Engineer: The target is an ArsR family transcriptional regulator from Pseudomonadota: MARNAPQIVALLKALSHEGRLAILCHLAEAERSVTELERLLGLRQAAVSQQLARLRADGLVQARRDGKAIHYSLVEGPARRLIAELYRTCCAVT

The starting antibody Fv, numbered sequentially along each chain: VH: QVQLQESGPGLVKPSQTLSLTCTVSAYSRTLIGQWNWIRQHPGKGLEWIGYIASAGSTKYNPSLKSRVTISRDTSKNQFSLKLSSVTAADTAVYYCARALSLDTFDSWGQGTTLTVSS VL: DIQMTQSPSSLSASVGDRVTITCRASQNIYDSLAWYQQKPGKVPKPLIYSADILQSGVPSRFSGSGSGTDFTLTISSLQPEDVATYFCHQFVRNRSTFGAGTKLELK

The two are predicted to dock like this:
């Protein structure tokens, strides 16, 4: 428990915001570019980028460059496992 | 509870394009999750080909990427594999499979055998 | 790009034996590892996800352990119905690779 507490606390704080929740759910399904997240969320690049910067600073998401595009994915570890369970239970329902 | 069924030609000549379709029997009109193609060569292990996810996000095995296209038709609850320029090395059982959240392939089709022969 | 080295490639064991199968990843995959059972003529069936969590309906004689690069599947007391090929599978960054498999047979 103690080893994972900072990441779990960061996850709980992130989940208090609808935009960050939505981003985490979409990343639970697949790695995505910023452009894909804009389209999925119906938000402008600046709004998506602001939330991604917050999530990255909290250690919940990571960036990878693929040519000129930047792709985001969940950081591996206990928080990713909890997000996956949340996705299966809450985000993936009709 | 999701059921998957592959369909395709069974036999394809070298240099042609393989085309397979996976039909999903699902509760929802929306295909949620990662929808994967995986193959297994005779008497050997499994090789991941790629997936398609919501909003059309795709990812392909780098060793096959130049020849692979995965697409979906959400109105028919189907997703498809096209593999171009096939050779005898592409002979395998092809499976479609679902992953909900990056953890496991929790649902598999029965598999369809594809043979590449002249 | 992440290679999974599975060992042994085959083994024979008697009913009641403890069986251990290993997988080694070429780089850190954390706990992003699953184990599958494939019986002859059948499709793969998930056994374990997140390295050590049993899939629903899997007998408790199956267990997984490990993190980082070294992982183990254990069958505490082999049963006849456990004859199968076992595969490990990693999915770090949405890129799946499989081990070559371990064929388990009865003596």
């Amino acid at each position: 428990m103690a080893r994972n507490a900072p990441q779990i606390v960061a996850l709980l704080k992130a989940l208090s915001h609808e935009g960050r929740l939505a981003i985490l759910c979409h990343l639970a399904e697949a790695e995505r570019s910023v452009t894909e997240l804009e389209r999925l969320l119906g938000l402008r690049q600046a709004a998506v980028s602001q939330q991604l910067a917050r999530l990255r600073a909290d250690g919940l998401v990571q960036a990878r460059r693929d040519g000129k595009a930047i792709h985001y994915s969940l950081v591996e570890g206990p928080a990713r496992r909890l997000i996956a369970e949340l996705y299966r239970t809450c985000c993936a329902v009709t | 509870q999701v059921q998957l069924q592959e369909s395709g030609p069974g036999l394809v000549k070298p240099s042609q394009t393989l085309s397979l379709t996976c039909t999903v029997s699902a509760y929802s009109r929306t295909l949620i999750g990662q929808w994967n193609w995986i193959r297994q060569h005779p008497g050997k292990g499994l090789e991941w080909i790629g997936y398609i996810a919501s909003a059309g996000s795709t990812k392909y095995n780098p060793s096959l990427k130049s020849r692979v296209t995965i697409s979906r038709d959400t109105s028919k609850n189907q997703f498809s594999l096209k593999l171009s320029s096939v050779t005898a090395a592409d002979t395998a059982v092809y499976y479609c499979a679902r992953a909900l959240s990056l953890d496991t392939f929790d649902s598999w089709g029965q598999g369809t055998t594809l043979t590449v022969s002249s | 790009d992440i290679q999974m080295t599975q060992s042994p490639s085959s083994l024979s064991a008697s009913v009641g034996d403890r069986v251990t199968i290993t997988c080694r990843a070429s780089q850190n995959i954390y706990d992003s590892l699953a184990w599958y059972q494939q019986k002859p003529g059948k499709v793969p069936k998930p056994l374990i996800y997140s390295a050590d969590i049993l899939q629903s309906g899997v007998p408790s004689r199956f267990s997984g352990s490990g993190s980082g690069t070294d992982f183990t599947l254990t069958i505490s007391s082999l049963q006849p119905e456990d004859v199968a090929t076992y595969f490990c599978h990693q999915f770090v960054r949405n890129r799946s690779t499989f081990g070559a498999g371990t064929k388990l047979e009865l003596k």

Analyst: All structures and mutation effects here are predicted by computation, not measured.

Engineer: If we introduce VH Ala53Ser, should we expect improvement?

Analyst: No, expect a large decline. In CDR-H2, Ala53 rests against target Glu29, while the serine variant cannot be placed reliably. A hydroxyl may be hard to accommodate there.

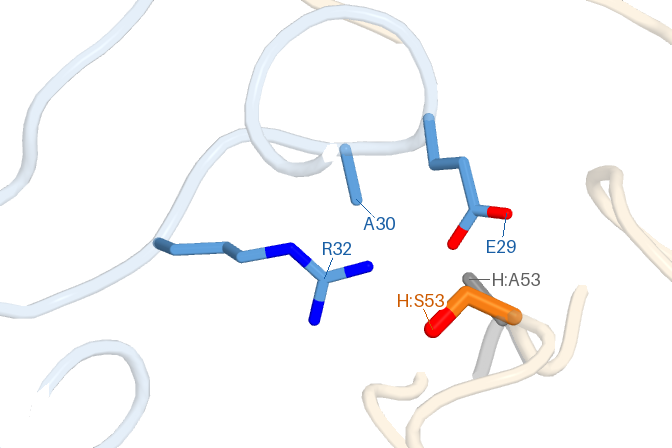
VH Ala53Ser near target Glu29, Ala30 and Arg32, with the old side chain gray, the new orange and target residues blue. These views use one predicted model apiece and draw its polar contacts as dashes; the text follows the consensus of the predictions, so the two can differ.

Engineer: Can I order VL Val92Tyr without losing binding?

Analyst: No, predicted binding drops. Val92 in CDR-L3 lies against target Glu76. Tyrosine leaves the docking uncertain, perhaps because its ring needs more room.

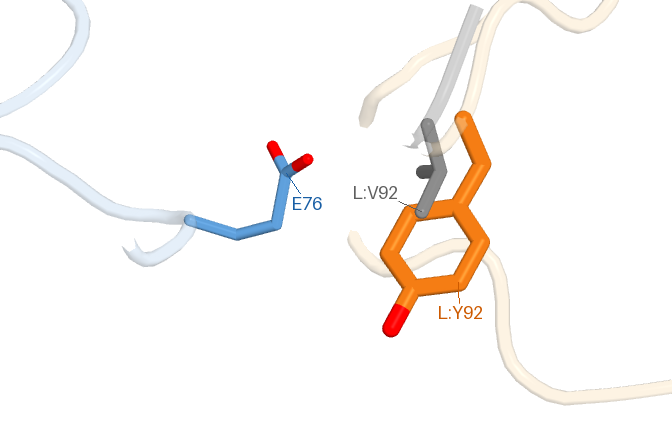
VL Val92Tyr beside target Glu76.

Engineer: How does VL Asn94His stack up against the reference?

Analyst: It is predicted to come out ahead and becomes the reference. This CDR-L3 asparagine touches target Ala30 and Glu31. Histidine keeps the Ala30 contact and hydrogen-bonds to the target's Leu27 backbone, while VH Tyr51 gains a bond to the target's Glu31 backbone. The ring's longer reach may help.

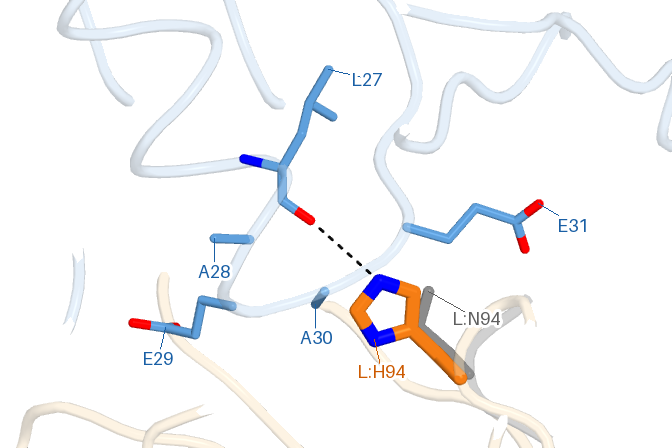
VL Asn94His beside target Leu27 through Glu31.

Engineer: How would VH Leu100Pro change engagement with the target?

Analyst: It weakens predicted engagement. Leu100 in CDR-H3 leans on target Tyr87, whereas proline bonds to it through the backbone. VL Asp52 gains a salt bridge to target Arg81, but VH Gly33 loses its bond to that tyrosine. Leucine's greasy bulk may matter more than the gains.

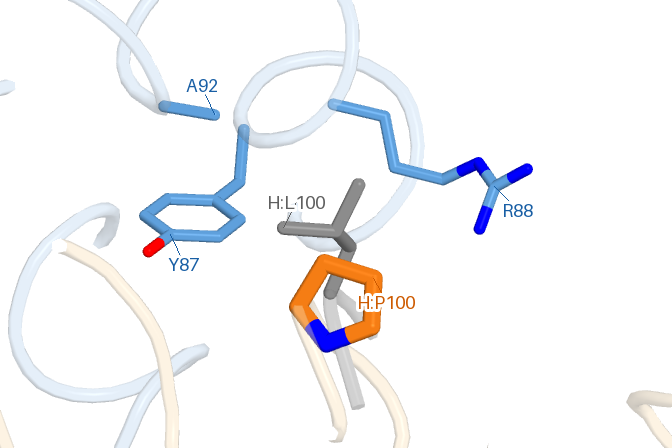
VH Leu100Pro near target Tyr87, Arg88 and Ala92.

Engineer: What's VH Ser54Asp likely to do to binding?

Analyst: Likely diminish it. Ser54 in CDR-H2 hydrogen-bonds to target Glu29 and Arg32 through both backbone and side chain. Aspartate gives up those bonds and puts a negative charge beside the glutamate, which probably repels it.

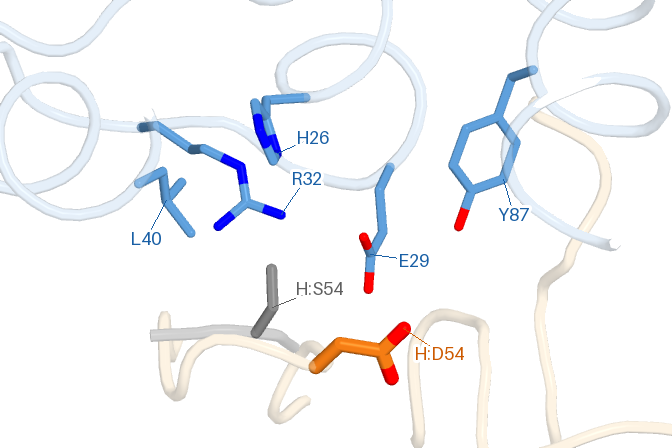
VH Ser54Asp with target residues including Glu29 and Arg32.

Engineer: With VH Ser57Ala, would the complex be more or less stable?

Analyst: Less stable, by the prediction. Ser57, also in CDR-H2, hydrogen-bonds to target Arg32 and Glu36. Alanine only grazes target Ala30 and Arg32, and VH Tyr51 loses its contacts too. The hydroxyl seems to help seat the loop.

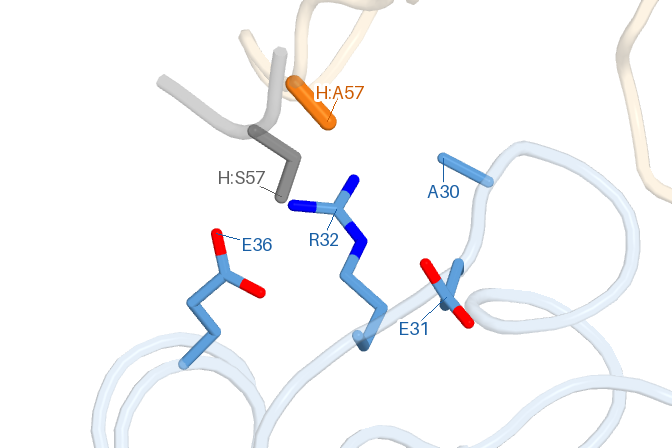
VH Ser57Ala near target Arg32 and Glu36.

Engineer: If we introduce VH Arg29Val + VL Ile53Trp, should the binder improve?

Analyst: No, expect a steep decline. These CDR-H1 and CDR-L2 residues have no consistent target contact in the reference, yet the variant has no reliable docking. Contacts don't explain this, and neither mutation can be singled out.

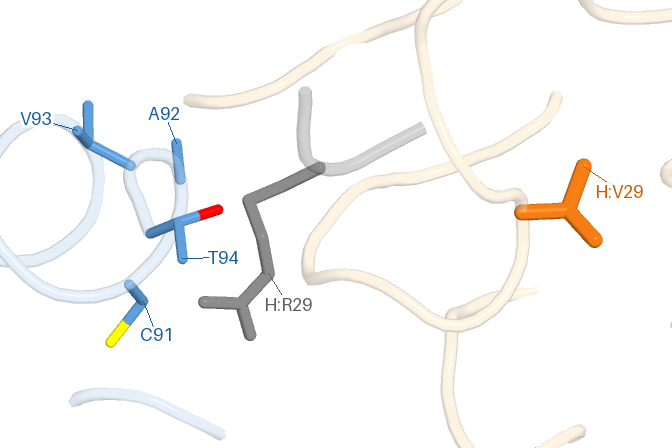
VH Arg29Val, laid onto the earlier design's pose, near target Cys91 through Thr94.

Engineer: Can I order VH Tyr51Phe and keep binding?

Analyst: No, binding likely drops. Tyr51 in CDR-H2 sits against target Ala30 and bonds to the target's Glu31 backbone. Phenylalanine only brushes the region, and VH Ser54 loses some bonding as well. The tyrosine hydroxyl apparently holds the ring in place.

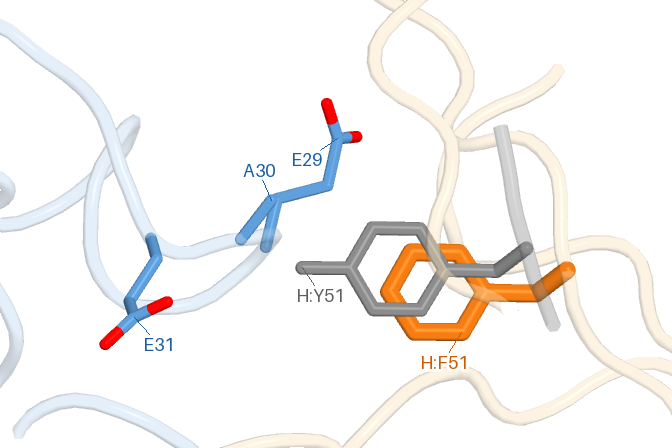
VH Tyr51Phe beside target Glu29, Ala30 and Glu31.

Engineer: How does VH Thr104Tyr compare with the reference?

Analyst: It is ahead on predicted binding, so we carry it forward. Neither side chain at this CDR-H3 position touches the target consistently, but VH Leu102 now meets target Ala84. The benefit may be indirect, through loop shape.

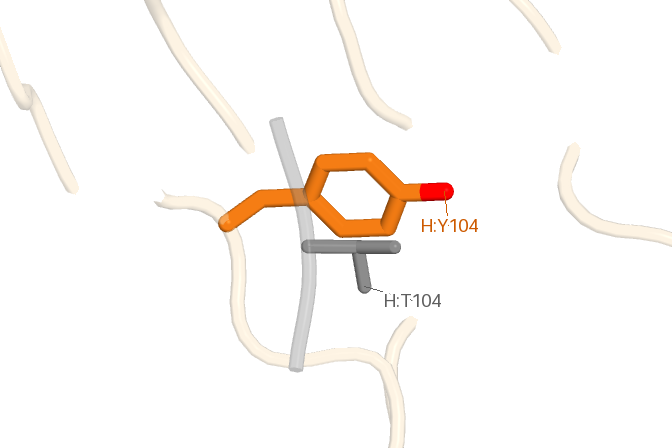
VH Thr104Tyr, with no target residue close enough to draw.

Engineer: How would VL Val92Ile affect engagement?

Analyst: The prediction is weaker engagement. Both side chains lie against target Glu76, so contacts don't explain the drop. Together with the tyrosine trial, it suggests little tolerance for anything larger than valine.

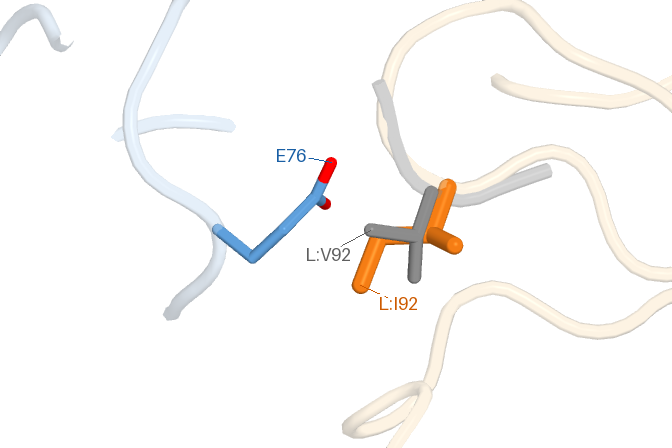
VL Val92Ile beside target Glu76.

Engineer: What's VH Gln34Phe + VL Asp31Gly likely to do?

Analyst: Likely diminish binding sharply. Gln34 in CDR-H1 bonds to the target's Glu29 backbone, and Asp31 in CDR-L1 forms a salt bridge with target Arg81. Neither replacement side chain can do the same, and the docking becomes uncertain. Either change, or both, could be responsible.

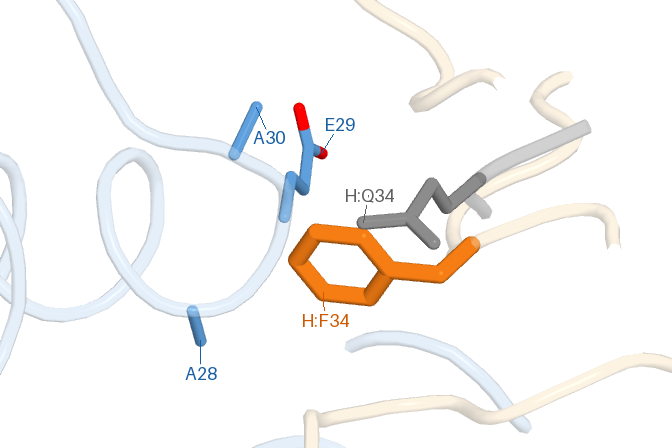
VH Gln34Phe near target Ala28, Glu29 and Ala30.

Engineer: Would VL Arg93Leu make the complex more or less stable?

Analyst: Less stable, as modelled. Arg93 in CDR-L3 touches target Gln62 and bonds through its backbone to target Glu76. Leucine keeps only the backbone bond, and VH Tyr51 loses its bond to target Glu31. This polar spot may disfavor a greasy side chain.

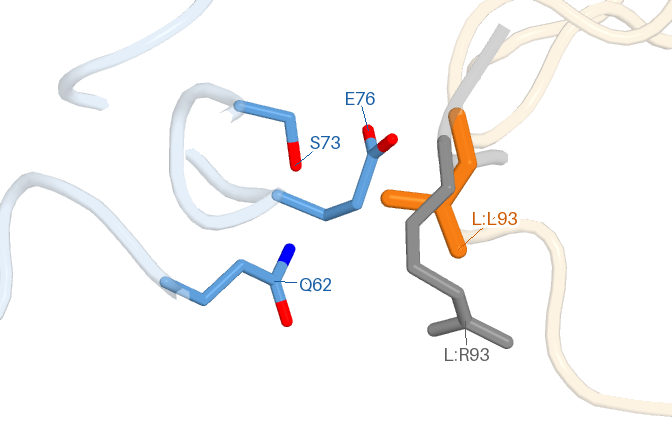
VL Arg93Leu near target Gln62, Ser73 and Glu76.

Engineer: Should we expect improvement from VH Ala53Asp?

Analyst: No, expect a decline. Where alanine rests on target Glu29, aspartate brings a like charge. It gains a salt bridge to target Arg32, but VH Ser57 loses its bond to that arginine and VH Tyr51 loses its contacts. As with serine, polarity seems unwelcome here.

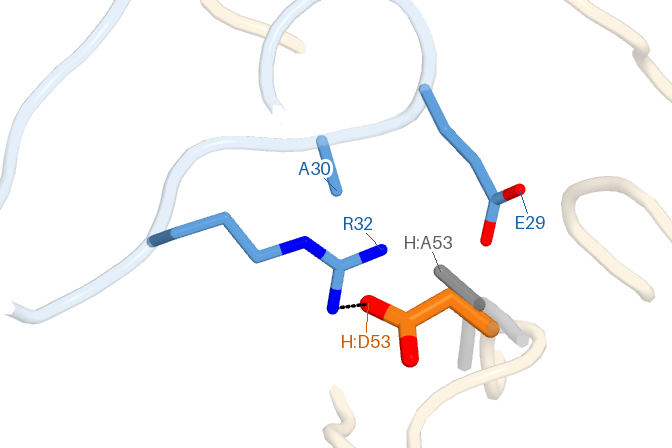
VH Ala53Asp near target Glu29, Ala30 and Arg32.

Engineer: Can I order VH Gln34Asn + VL Arg93Asn without losing binding?

Analyst: Yes, binding is predicted to improve, making this the reference. VH Asn34 keeps the bond to the target's Glu29 backbone. VL Asn93 keeps its backbone bond to target Glu76 but lets go of Gln62. VH Ser101 and Leu102 now bond to the target's Ala28 backbone, though Leu102 leaves target Arg80 and Ala84. Shorter polar side chains may let CDR-H3 settle differently, but neither mutation is tested alone.

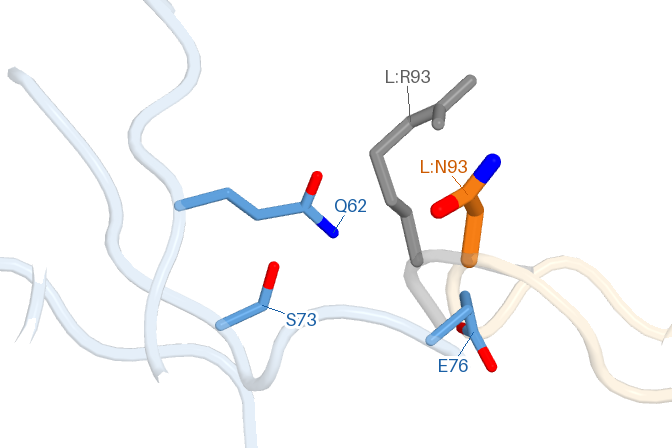
VL Arg93Asn near target Gln62, Ser73 and Glu76.

Engineer: How does VH Ile32Gly + VH Ser101Gly stack up?

Analyst: Roughly level in the prediction, so the reference stays. In CDR-H1, Gly32 swaps isoleucine's packing on target Ala92 for a backbone bond. In CDR-H3, Gly101 loses serine's bond to target Ala28 and only skims the surface, while VH Gly33 and Leu100 gain contacts with target Tyr87. Gains and losses may cancel.

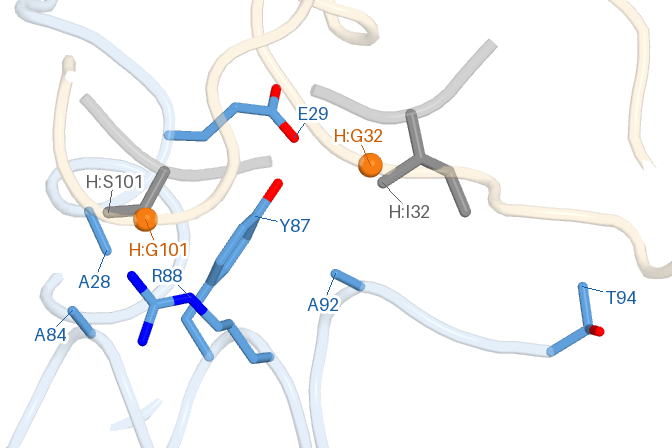
VH Ile32Gly + VH Ser101Gly with target residues including Ala28, Ala84, Tyr87 and Ala92.

Engineer: How would VH Leu102Pro change engagement?

Analyst: It is expected to weaken it. Leu102 in CDR-H3 bonds backbone to backbone with target Ala28 and lies against target Glu29 and Ala30. Proline loses these contacts and only brushes target Ala84 and Arg88. Its ring constrains the backbone and removes the amide hydrogen, which plausibly costs the bond.

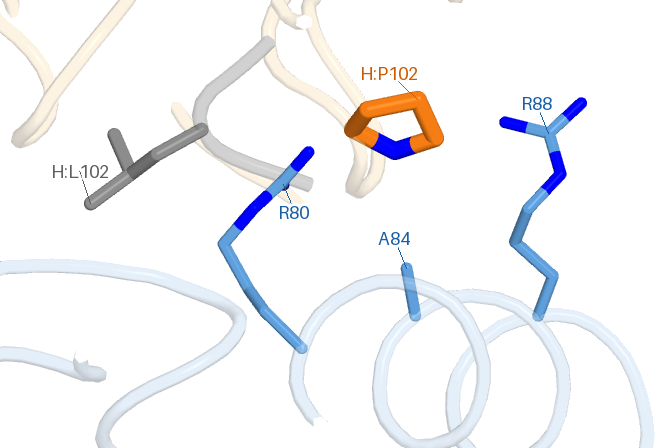
VH Leu102Pro, with the old binder laid onto the new pose, near target Arg80, Ala84 and Arg88.

Engineer: Which design is best overall?

Analyst: The one with VH Gln34Asn + VH Thr104Tyr + VL Arg93Asn + VL Asn94His, predicted to be far better than the start, with a confidently modelled interface: VH: QVQLQESGPGLVKPSQTLSLTCTVSAYSRTLIGNWNWIRQHPGKGLEWIGYIASAGSTKYNPSLKSRVTISRDTSKNQFSLKLSSVTAADTAVYYCARALSLDYFDSWGQGTTLTVSS VL: DIQMTQSPSSLSASVGDRVTITCRASQNIYDSLAWYQQKPGKVPKPLIYSADILQSGVPSRFSGSGSGTDFTLTISSLQPEDVATYFCHQFVNHRSTFGAGTKLELK

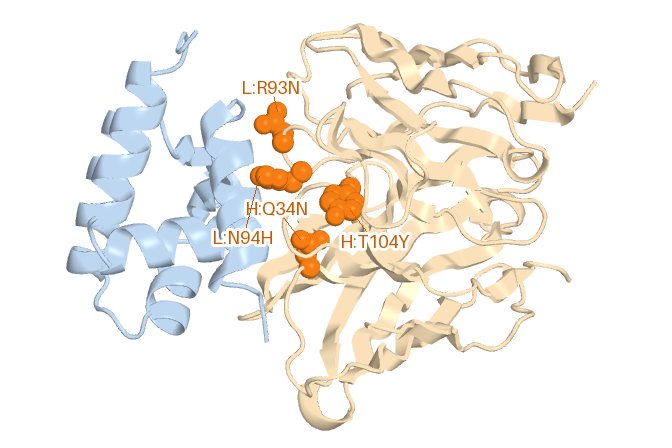
The final complex, with the target pale blue, the binder pale orange and side chains that differ from the start as orange spheres.

Engineer: What does this target want from a binder?

Analyst: The predictions favor neutral hydrogen-bonding partners along target Ala28 to Glu36. VH Asn34, Tyr51, Ser54 and Ser57 supply them, helped by the VH Leu102 backbone. On the target's basic helix, acidic side chains fit: VL Asp31 and Asp52 pair with Arg81, and VH Asp103 with Arg88, although none is tested alone.

Around target Glu76, the predictions favor valine at VL 92 and a polar residue at VL 93. They also favor histidine at VL 94, alanine at VH 53, leucine at VH 100 and tyrosine at VH 104, just off the interface. They disfavor acids beside target Glu29, removing the hydroxyls at VH 51 or 57, extra bulk at VL 92, and proline at VH 100 or 102.